Mutations in a minibinder against a Hasllibacter halocynthiae Toprim domain-containing protein

The target was a Toprim domain-containing protein from Hasllibacter halocynthiae, possibly a single domain of it. The site was a mostly helical surface bordered by loops and a short stretch of strand.

Target sequence: MLQEMWEELQMGAFVCTVILGGEDQVRLYYDVEGIRHFVVADCLTEDEIWEFGIEGRSSFDSIHQALFAAELTGRDPSVMIFMDGDAEGAEAFQIRTVATEAGVSYETMPSQGIVRQAQVDWLRRQSREAQGFPTR

Starting minibinder, 75 residues: MEEEIKRETFETIDLVIALAKQIRKMEAPQSELILEFILYMANADNMTEEEQLAEVRRLKALVRGELDALRRAEQ

In silico complex, binder last:
């Protein structure tokens, strides 16, 4: 269906900008012995740094990336794993277990559910704006 | 026709992402077009391929237009 038409990079960017209200693909610089380096953070919100992973593809690095980016920015580290279904697989279970031990917030998102979640969050945001409440 | 719908949808997703970023940058009001696109994606299964292609092309043009207008207003 249309949800199956997501490219990997689009899922993270859409979730970051449309759902979380953050800035995506942010370069974070650091120096090692006088030499400038950078990493690219998937998403920065006001209080959080989010790293996105896809179950079954290099998703194990997400916790490392979140912790390092959190150290660089002073934000709270978070990981979101896009899944091919609703059930937690072995890789997602490992990531959740390590995230819990490391103090990294852990969320999952079935790729088929991104649009539904965006619809819910968008409607909730509009209701709060109409009443004058913050939309976060 | 399915390939064309996919291409138009991918391009429109990118434009929606860009529009959301521009709205936040300028602290502009939220866009009804973003909601319209989300609803299109959520309900496309109930549309024929001809209807899907026509609707995504319509939304793409509108989202692009709103994005361009906001960028012009920023300058």
């Amino acid at each position: 269906m249309l949800q199956e038409m997501w490219e990997e990079l689009q899922m993270g960017a859409f979730v970051c900008t449309v759902i979380l209200g953050g800035e995506d693909q942010v370069r974070l610089y650091y120096d090692v012995e006088g030499i400038r380096h950078f990493v690219v953070a998937d998403c920065l919100t006001e209080d959080e740094i989010w790293e996105f992973g896809i179950e079954g593809r290099s998703s194990f690095d997400s916790i490392h990336q979140a912790l390092f980016a959190a150290e660089l920015t002073g934000r709270d580290p978070s990981v979101m794993i896009f899944m091919d279904g609703d059930a937690e697989g072995a890789e997602a279970f490992q990531i959740r277990t390590v995230a819990t031990e490391a103090g990294v917030s852990y969320e999952t998102m079935p790729s088929q559910g991104i649009v539904r979640q965006a619809q819910v969050d968008w409607l909730r945001r509009q209701s709060r704006e109409a009443q004058g409440f913050p939309t976060r | 026709m399915e390939e064309e719908i996919k291409r138009e949808t991918f391009e429109t997703i990118d434009l929606v992402i860009a529009l959301a970023k521009q709205i936040r940058k300028m602290e502009a009001p939220q866009s009804e077009l973003i909601l319209e696109f989300i609803l299109y994606m959520a309900n496309a299964d109930n549309m024929t391929e001809e209807e899907q292609l026509a609707e995504v092309r319509r939304l793409k043009a509108l989202v692009r237009g709103e994005l361009d207008a906001l960028r012009r207003a920023e300058q």

The binder's first helix ran from target Met5 and Trp6, along Gln10, Ala13, Phe14 and Thr17, to Gly22 and Asp24. Its second helix lay against target Val115, Ala118, Gln119 and Trp122. All structures and effects on binding described here were computed, and none was measured. Each candidate was built from and compared with the template, meaning the best design at that point.

The first candidate, p.Lys6Gly + p.Leu35Met, left predicted affinity about unchanged. Glycine gave up most of the first helix's Lys6 contact with target Met5. In the second helix, methionine kept leucine's contact with target Trp122 but not Leu123, and binder Ile34 came away from Trp122. The lost contacts appeared dispensable, and the starting design remained the template.

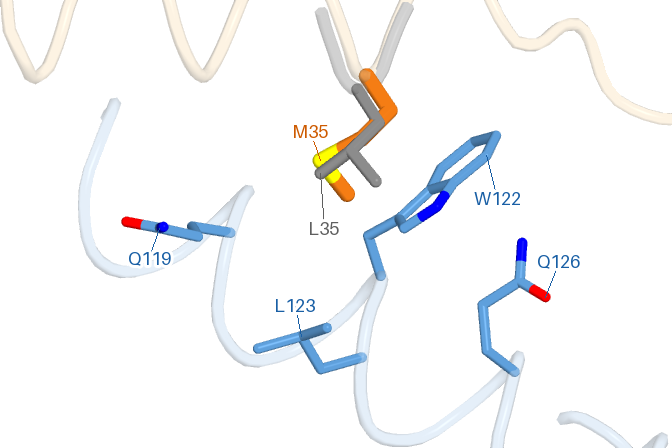
The p.Leu35Met mutation, with the old side chain in gray, the new one in orange, and target Gln119, Trp122, Leu123 and Gln126 in blue. The close-ups each come from a single predicted structure, whose polar contacts are dashed; the description keeps to bonds found in a majority of the models.

With p.Ile13Leu + p.Arg24Leu, predicted affinity decreased. In the first helix, Ile13 had rested against target Trp6 and Gln10, while Arg24 had hydrogen-bonded to the backbone of target Gly22. A leucine side chain cannot make that bond, which may have mattered, but the candidate could not be placed reliably on the target.

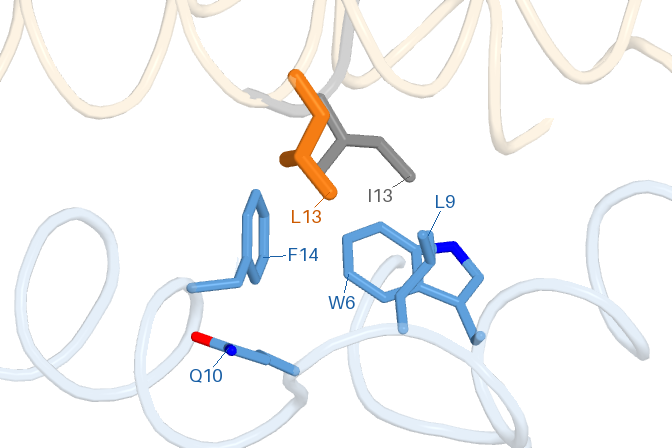
The p.Ile13Leu mutation beside target Trp6, Leu9, Gln10 and Phe14.

The pair p.Asp45Tyr + p.Gln52Phe greatly underperformed in silico. Binder Asp45, in a loop, had touched target Met1, and Gln52, in the third helix, had grazed target Leu2. No dependable binding mode emerged with the aromatic replacements, and those peripheral contacts did not explain so large a loss.

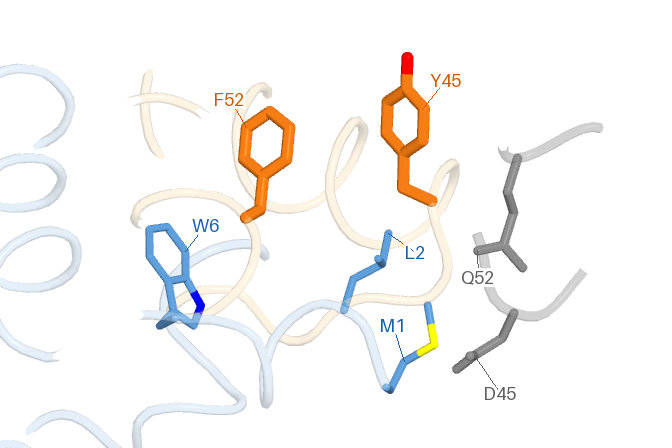
The p.Asp45Tyr + p.Gln52Phe candidate laid onto the template's pose, near target Met1, Leu2 and Trp6.

The candidate p.Phe10Gln + p.Leu35His was predicted to stabilize the complex. Binder Phe10, in the first helix, had lain against target Met5 and Glu7, with a backbone hydrogen bond to target Gln10. Glutamine kept that bond and the Glu7 contact, leaned on target Gln10 and added a hydrogen bond to the Met5 backbone. Binder His35 stayed against target Trp122 and hydrogen-bonded to it, although contact with Leu123 went. Binder Leu39 and Asp45 also lost touch with target Gln119 and Met1, respectively. Satisfying the target's polar groups plausibly outweighed the lost packing, but neither mutation could be credited alone. Both entered the template.

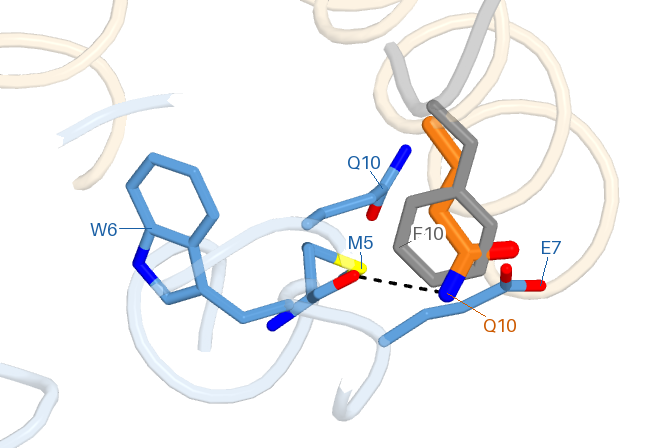
The p.Phe10Gln mutation with target Met5, Trp6, Glu7 and Gln10.

Next, p.Gln10Asn + p.His35Ala underperformed the new template in silico. Asparagine, a carbon shorter than glutamine, bonded to target Gln10 instead of the Met5 backbone and left Glu7. Alanine still touched target Trp122 but could not hydrogen-bond to it, and binder Met41 lost a contact with target Trp6. Shorter reach at either position may have been responsible.

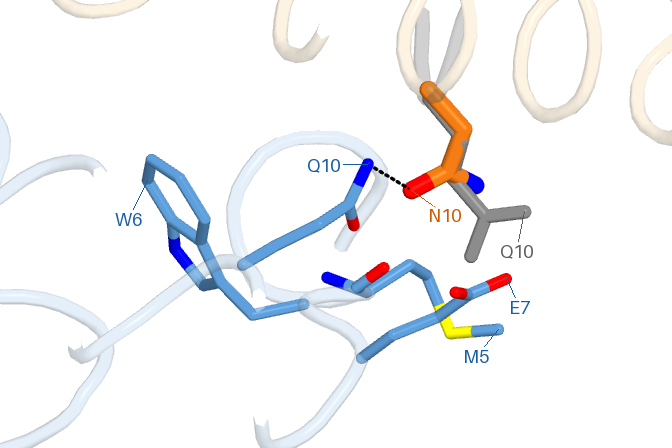
The p.Gln10Asn mutation with target Met5, Trp6, Glu7 and Gln10.

Predicted affinity decreased sharply with p.Gln10Trp + p.Ile13Ala. Tryptophan settled against target Leu9 and Gln10, giving up the Met5 hydrogen bond and the Glu7 contact. Alanine reached target Trp6 but, unlike isoleucine, not Gln10. The large ring apparently could not make up for a missing polar bond and thinner packing beside it.

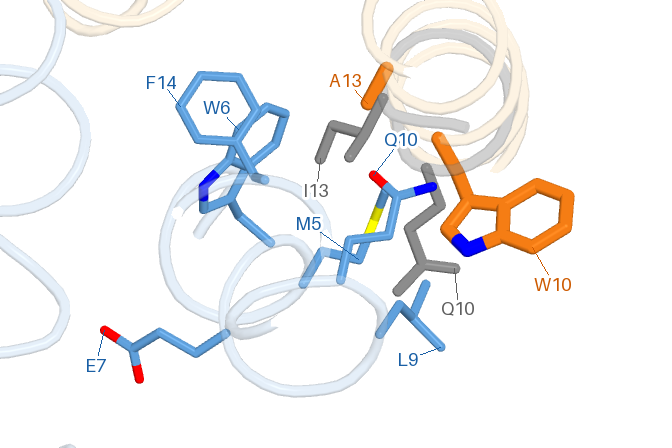
The p.Gln10Trp + p.Ile13Ala mutations among target Met5, Trp6, Glu7, Leu9, Gln10 and Phe14.

The combination p.Ser31Trp + p.Ala42Lys was predicted to destabilize the complex severely. Binder Ser31, in the loop before the second helix, had only skimmed target Trp122, as Ala42 within that helix had skimmed Val115 and Gln119. Larger side chains may have crowded the target helix, though the candidate's placement was too uncertain to confirm this.

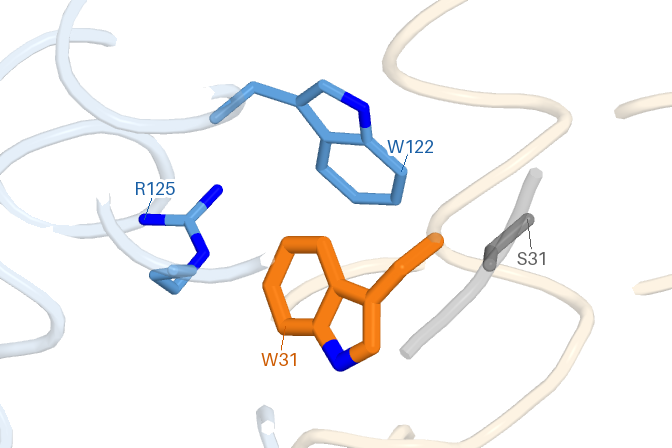
The p.Ser31Trp mutation laid onto the template's pose, near target Trp122 and Arg125.

In silico, p.Gln10Asp + p.Gln52Arg underperformed by a wide margin. Aspartate lost glutamine's bond to the target Met5 backbone and put a negative charge close to target Glu7, a likely source of repulsion. Binder Arg52 found no lasting partner where glutamine had brushed target Met1 and Leu2. New contacts from binder Arg24 to target Gly22 and binder Ala42 to target Gln119 did not compensate.

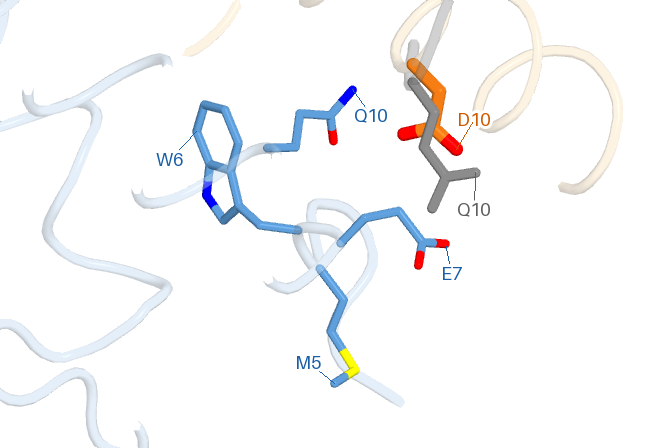
The p.Gln10Asp mutation with target Met5, Trp6, Glu7 and Gln10.

For p.Ile17Glu + p.Arg24His, the decrease in predicted affinity was large. Binder Ile17, midway along the first helix, had covered target Ala13 and Phe14, a nonpolar patch where a carboxylate would be costly to bury. Histidine may also have been too short for arginine's bond to target Gly22. Both explanations remained tentative because the candidate had no trustworthy bound arrangement.

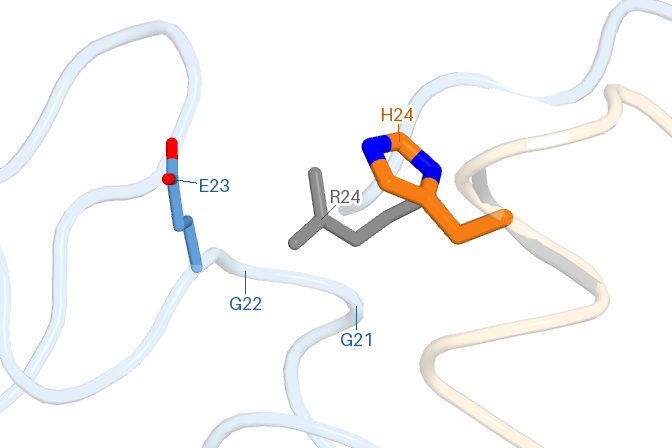
The p.Arg24His mutation laid onto the template's pose, beside target Gly21, Gly22 and Glu23.

The mutations p.Thr9Tyr + p.Ile17Leu were predicted to destabilize the complex strongly. Both first-helix positions kept their partners, target Leu2 and Met5 for position 9 and Ala13 and Phe14 for position 17, and binder Met41 gained contact with Phe14. The contacts therefore did not explain the result, although tyrosine's bulk or leucine's different branching might have fitted less well.

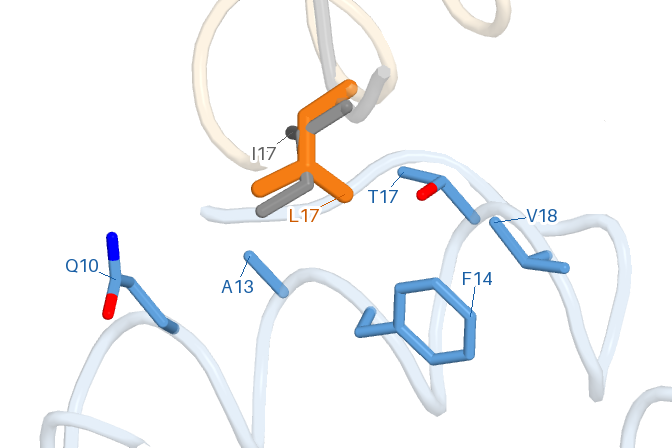
The p.Ile17Leu mutation facing target Gln10, Ala13, Phe14, Thr17 and Val18.

With p.Ile13Phe + p.Asp45Trp, the binder heavily underperformed in silico. Its Ile13 had fitted against target Trp6 and Gln10, whereas Asp45 had made only glancing contact with Met1 and Leu2. A phenyl ring may have been too large for position 13, but without a credible docked structure the effect of the loop tryptophan was equally open.

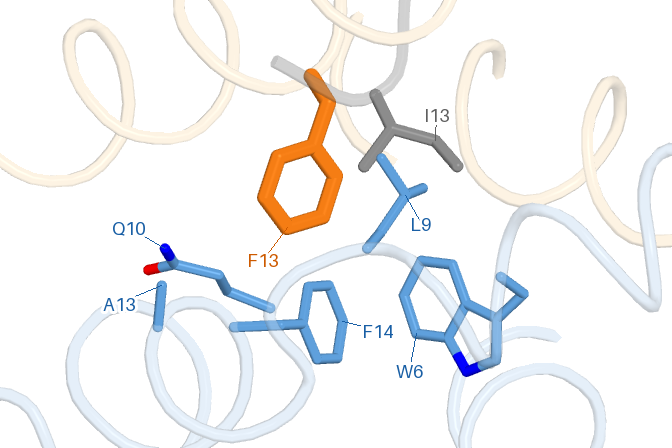
The p.Ile13Phe mutation among target Trp6, Leu9, Gln10, Ala13 and Phe14.

With p.Ile13Thr + p.Met41Arg, predicted affinity increased. Threonine, branched at the beta carbon like isoleucine, preserved the contacts with target Trp6 and Gln10. In the second helix, arginine lay against target Trp6 and Val115 as methionine had, and added a hydrogen bond to the Met5 backbone. Its aliphatic stem and polar tip seemed to suit a spot where hydrophobic side chains adjoined accessible loop backbone. Both mutations were carried forward into the template.

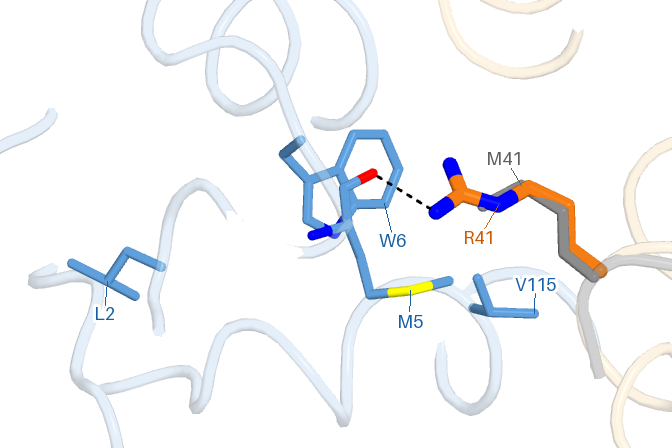
The p.Met41Arg mutation with target Leu2, Met5, Trp6 and Val115.

Against that template, p.Gln10Gly + p.Arg41Lys greatly underperformed in silico. Binder Gln10, which by then no longer bonded to target Met5, had still rested on Glu7, whereas glycine retained only the backbone bond to target Gln10. Lysine stayed against target Trp6 and Val115 but lacked arginine's bond to Met5. Either loss could have contributed, as could glycine's tendency to loosen a helix.

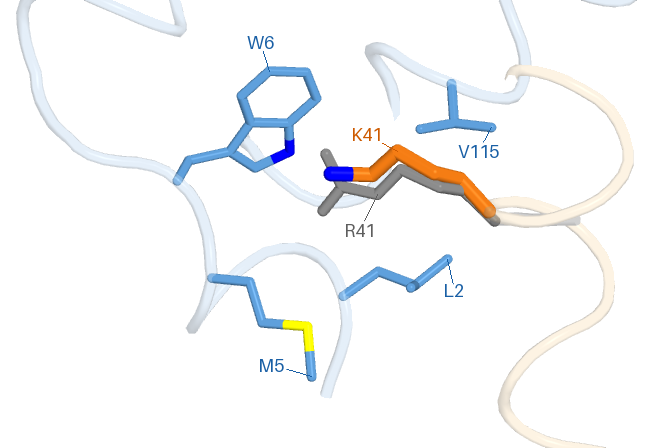
The p.Arg41Lys mutation with target Leu2, Met5, Trp6 and Val115.

The candidate p.Arg41Met + p.Glu74Asp was predicted to destabilize the complex substantially. Methionine touched target Leu2, Trp6 and Val115 without bonding to Met5, and binder Gln10 slipped off target Glu7. Position 74, in the third helix, had no persistent target contact with either residue. This came close to isolating position 41 and suggested that arginine's hydrogen bond was worth more than extra nonpolar contact.

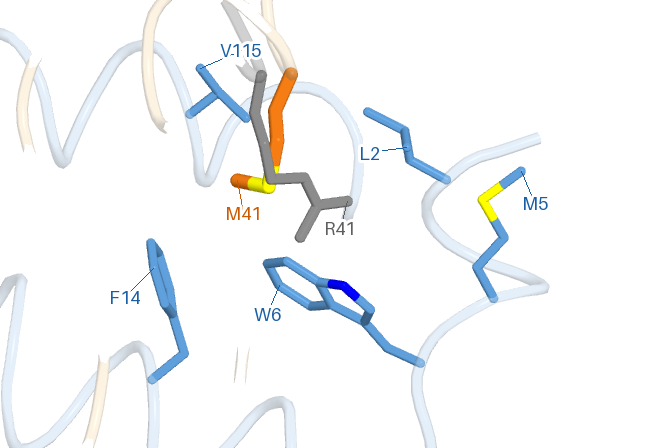
The p.Arg41Met mutation with target Leu2, Met5, Trp6, Phe14 and Val115.

Predicted affinity decreased for p.Lys6Pro + p.Lys21Arg. At binder position 21, in the first helix, arginine maintained the salt bridge with target Asp24 but lost lysine's contact with Thr17. Position 6 did not engage the target before or after, yet proline could have disturbed the helix, so either mutation might have accounted for the loss.

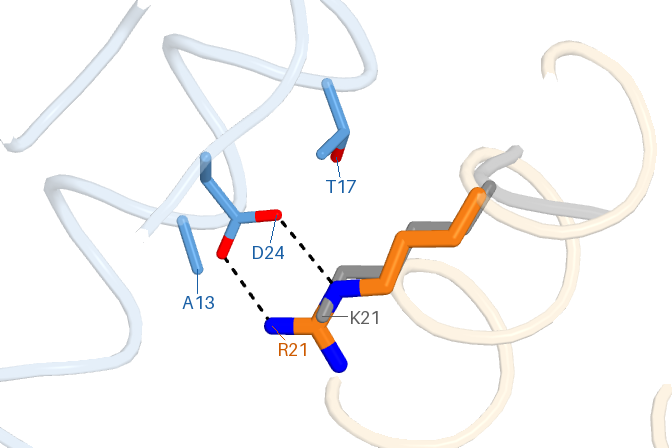
The p.Lys21Arg mutation beside target Ala13, Thr17 and Asp24.

The pair p.Glu32Arg + p.Ile34Val underperformed severely in silico. Both sat early in the second helix. Arginine lost glutamate's faint contact with target Trp122, and valine grazed target Val18 much as isoleucine had. These small differences left the outcome unexplained, though the charge reversal or altered packing within the binder might have played a part.

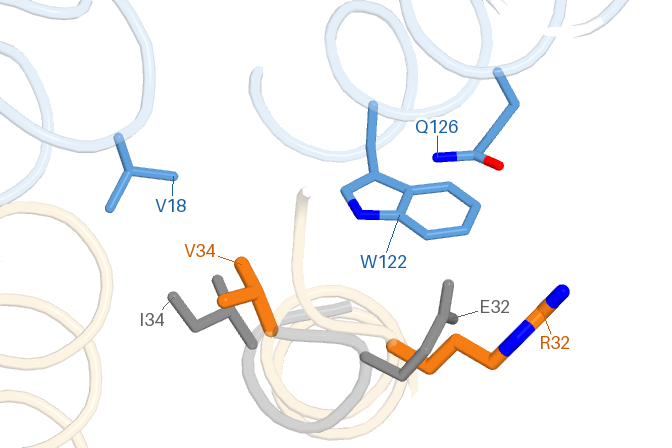
The p.Glu32Arg + p.Ile34Val mutations near target Val18, Trp122 and Gln126.

For p.His35Trp + p.Ile38Val, predicted affinity decreased steeply. Tryptophan spread across target Gln119, Trp122 and Leu123, where histidine had touched Trp122 alone. Valine, in the middle of the second helix, kept isoleucine's partners, target Ala118 and Gln119. The contacts gave no clear cause, but valine may have filled its space less well, or tryptophan may have been too bulky.

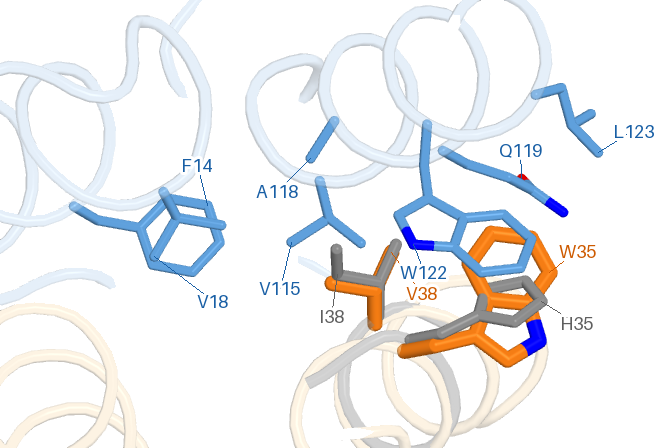
The p.His35Trp + p.Ile38Val mutations with target residues including Ala118, Gln119, Trp122 and Leu123.

The mutations p.Asp14Leu + p.Ala42Val were predicted to destabilize the complex greatly. Binder Asp14, in the first helix, had made a hydrogen bond to target Gln10 that leucine could not supply. Valine added bulk where alanine had lightly met target Val115 and Gln119. Either could have been harmful, and no convincing bound position was found.

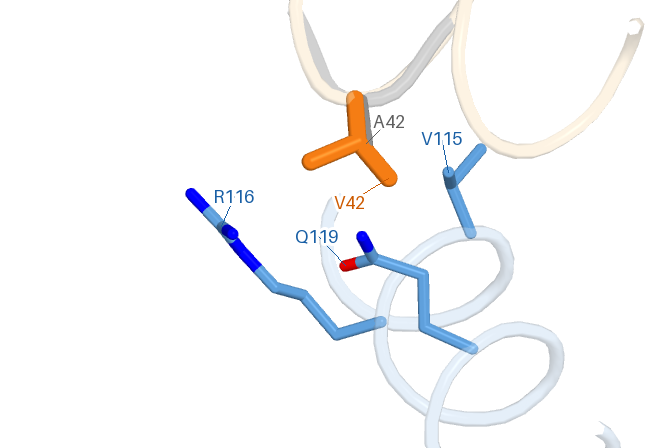
The p.Ala42Val mutation laid onto the template's pose, near target Val115, Arg116 and Gln119.

The best design overall carried p.Phe10Gln + p.Ile13Thr + p.Leu35His + p.Met41Arg. It far outperformed the starting design in silico, and its interface was predicted with confidence.

Final sequence: MEEEIKRETQETTDLVIALAKQIRKMEAPQSELIHEFILYRANADNMTEEEQLAEVRRLKALVRGELDALRRAEQ

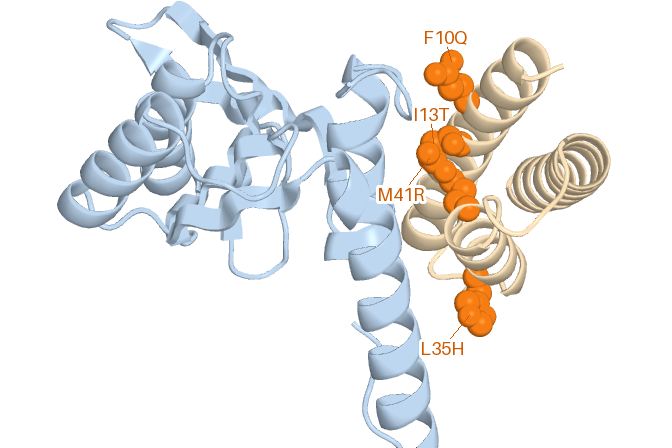
The whole final complex, with the target in pale blue, the binder in pale orange and the side chains that differ from the start as orange spheres.

Taken together, the predictions favored compact side chains against the target's helices and long hydrogen-bonding ones at its loops. The best-supported choice was binder Arg41, which lay across target Trp6 and Val115 while bonding to the Met5 backbone. The second helix also presented Ile38 to target Ala118 and Gln119, and the medium-sized His35 to Trp122. On the first helix, the favored residues were a neutral glutamine at position 10 beside target Glu7, a beta-branched residue at 13 against Trp6, and a hydrogen-bonding aspartate at 14 for target Gln10. Further along, nonpolar Ile17 and Ala20 covered target Ala13, Phe14 and Thr17, binder Lys21 paired with target Asp24, and binder Arg24 bonded to the backbone of target Gly21 and Gly22.

The predictions disfavored candidates with an acidic, shorter or aromatic residue at binder position 10, a charge or different branching at 17, a replacement for either arginine at 24 or 41, or a nonpolar residue at 14. They also ran against added bulk at 13, 31, 42 or 45, valine at 34 or 38, and proline in the first helix. Because every candidate changed two residues, these preferences were firmer for the pairs tried than for any single mutation.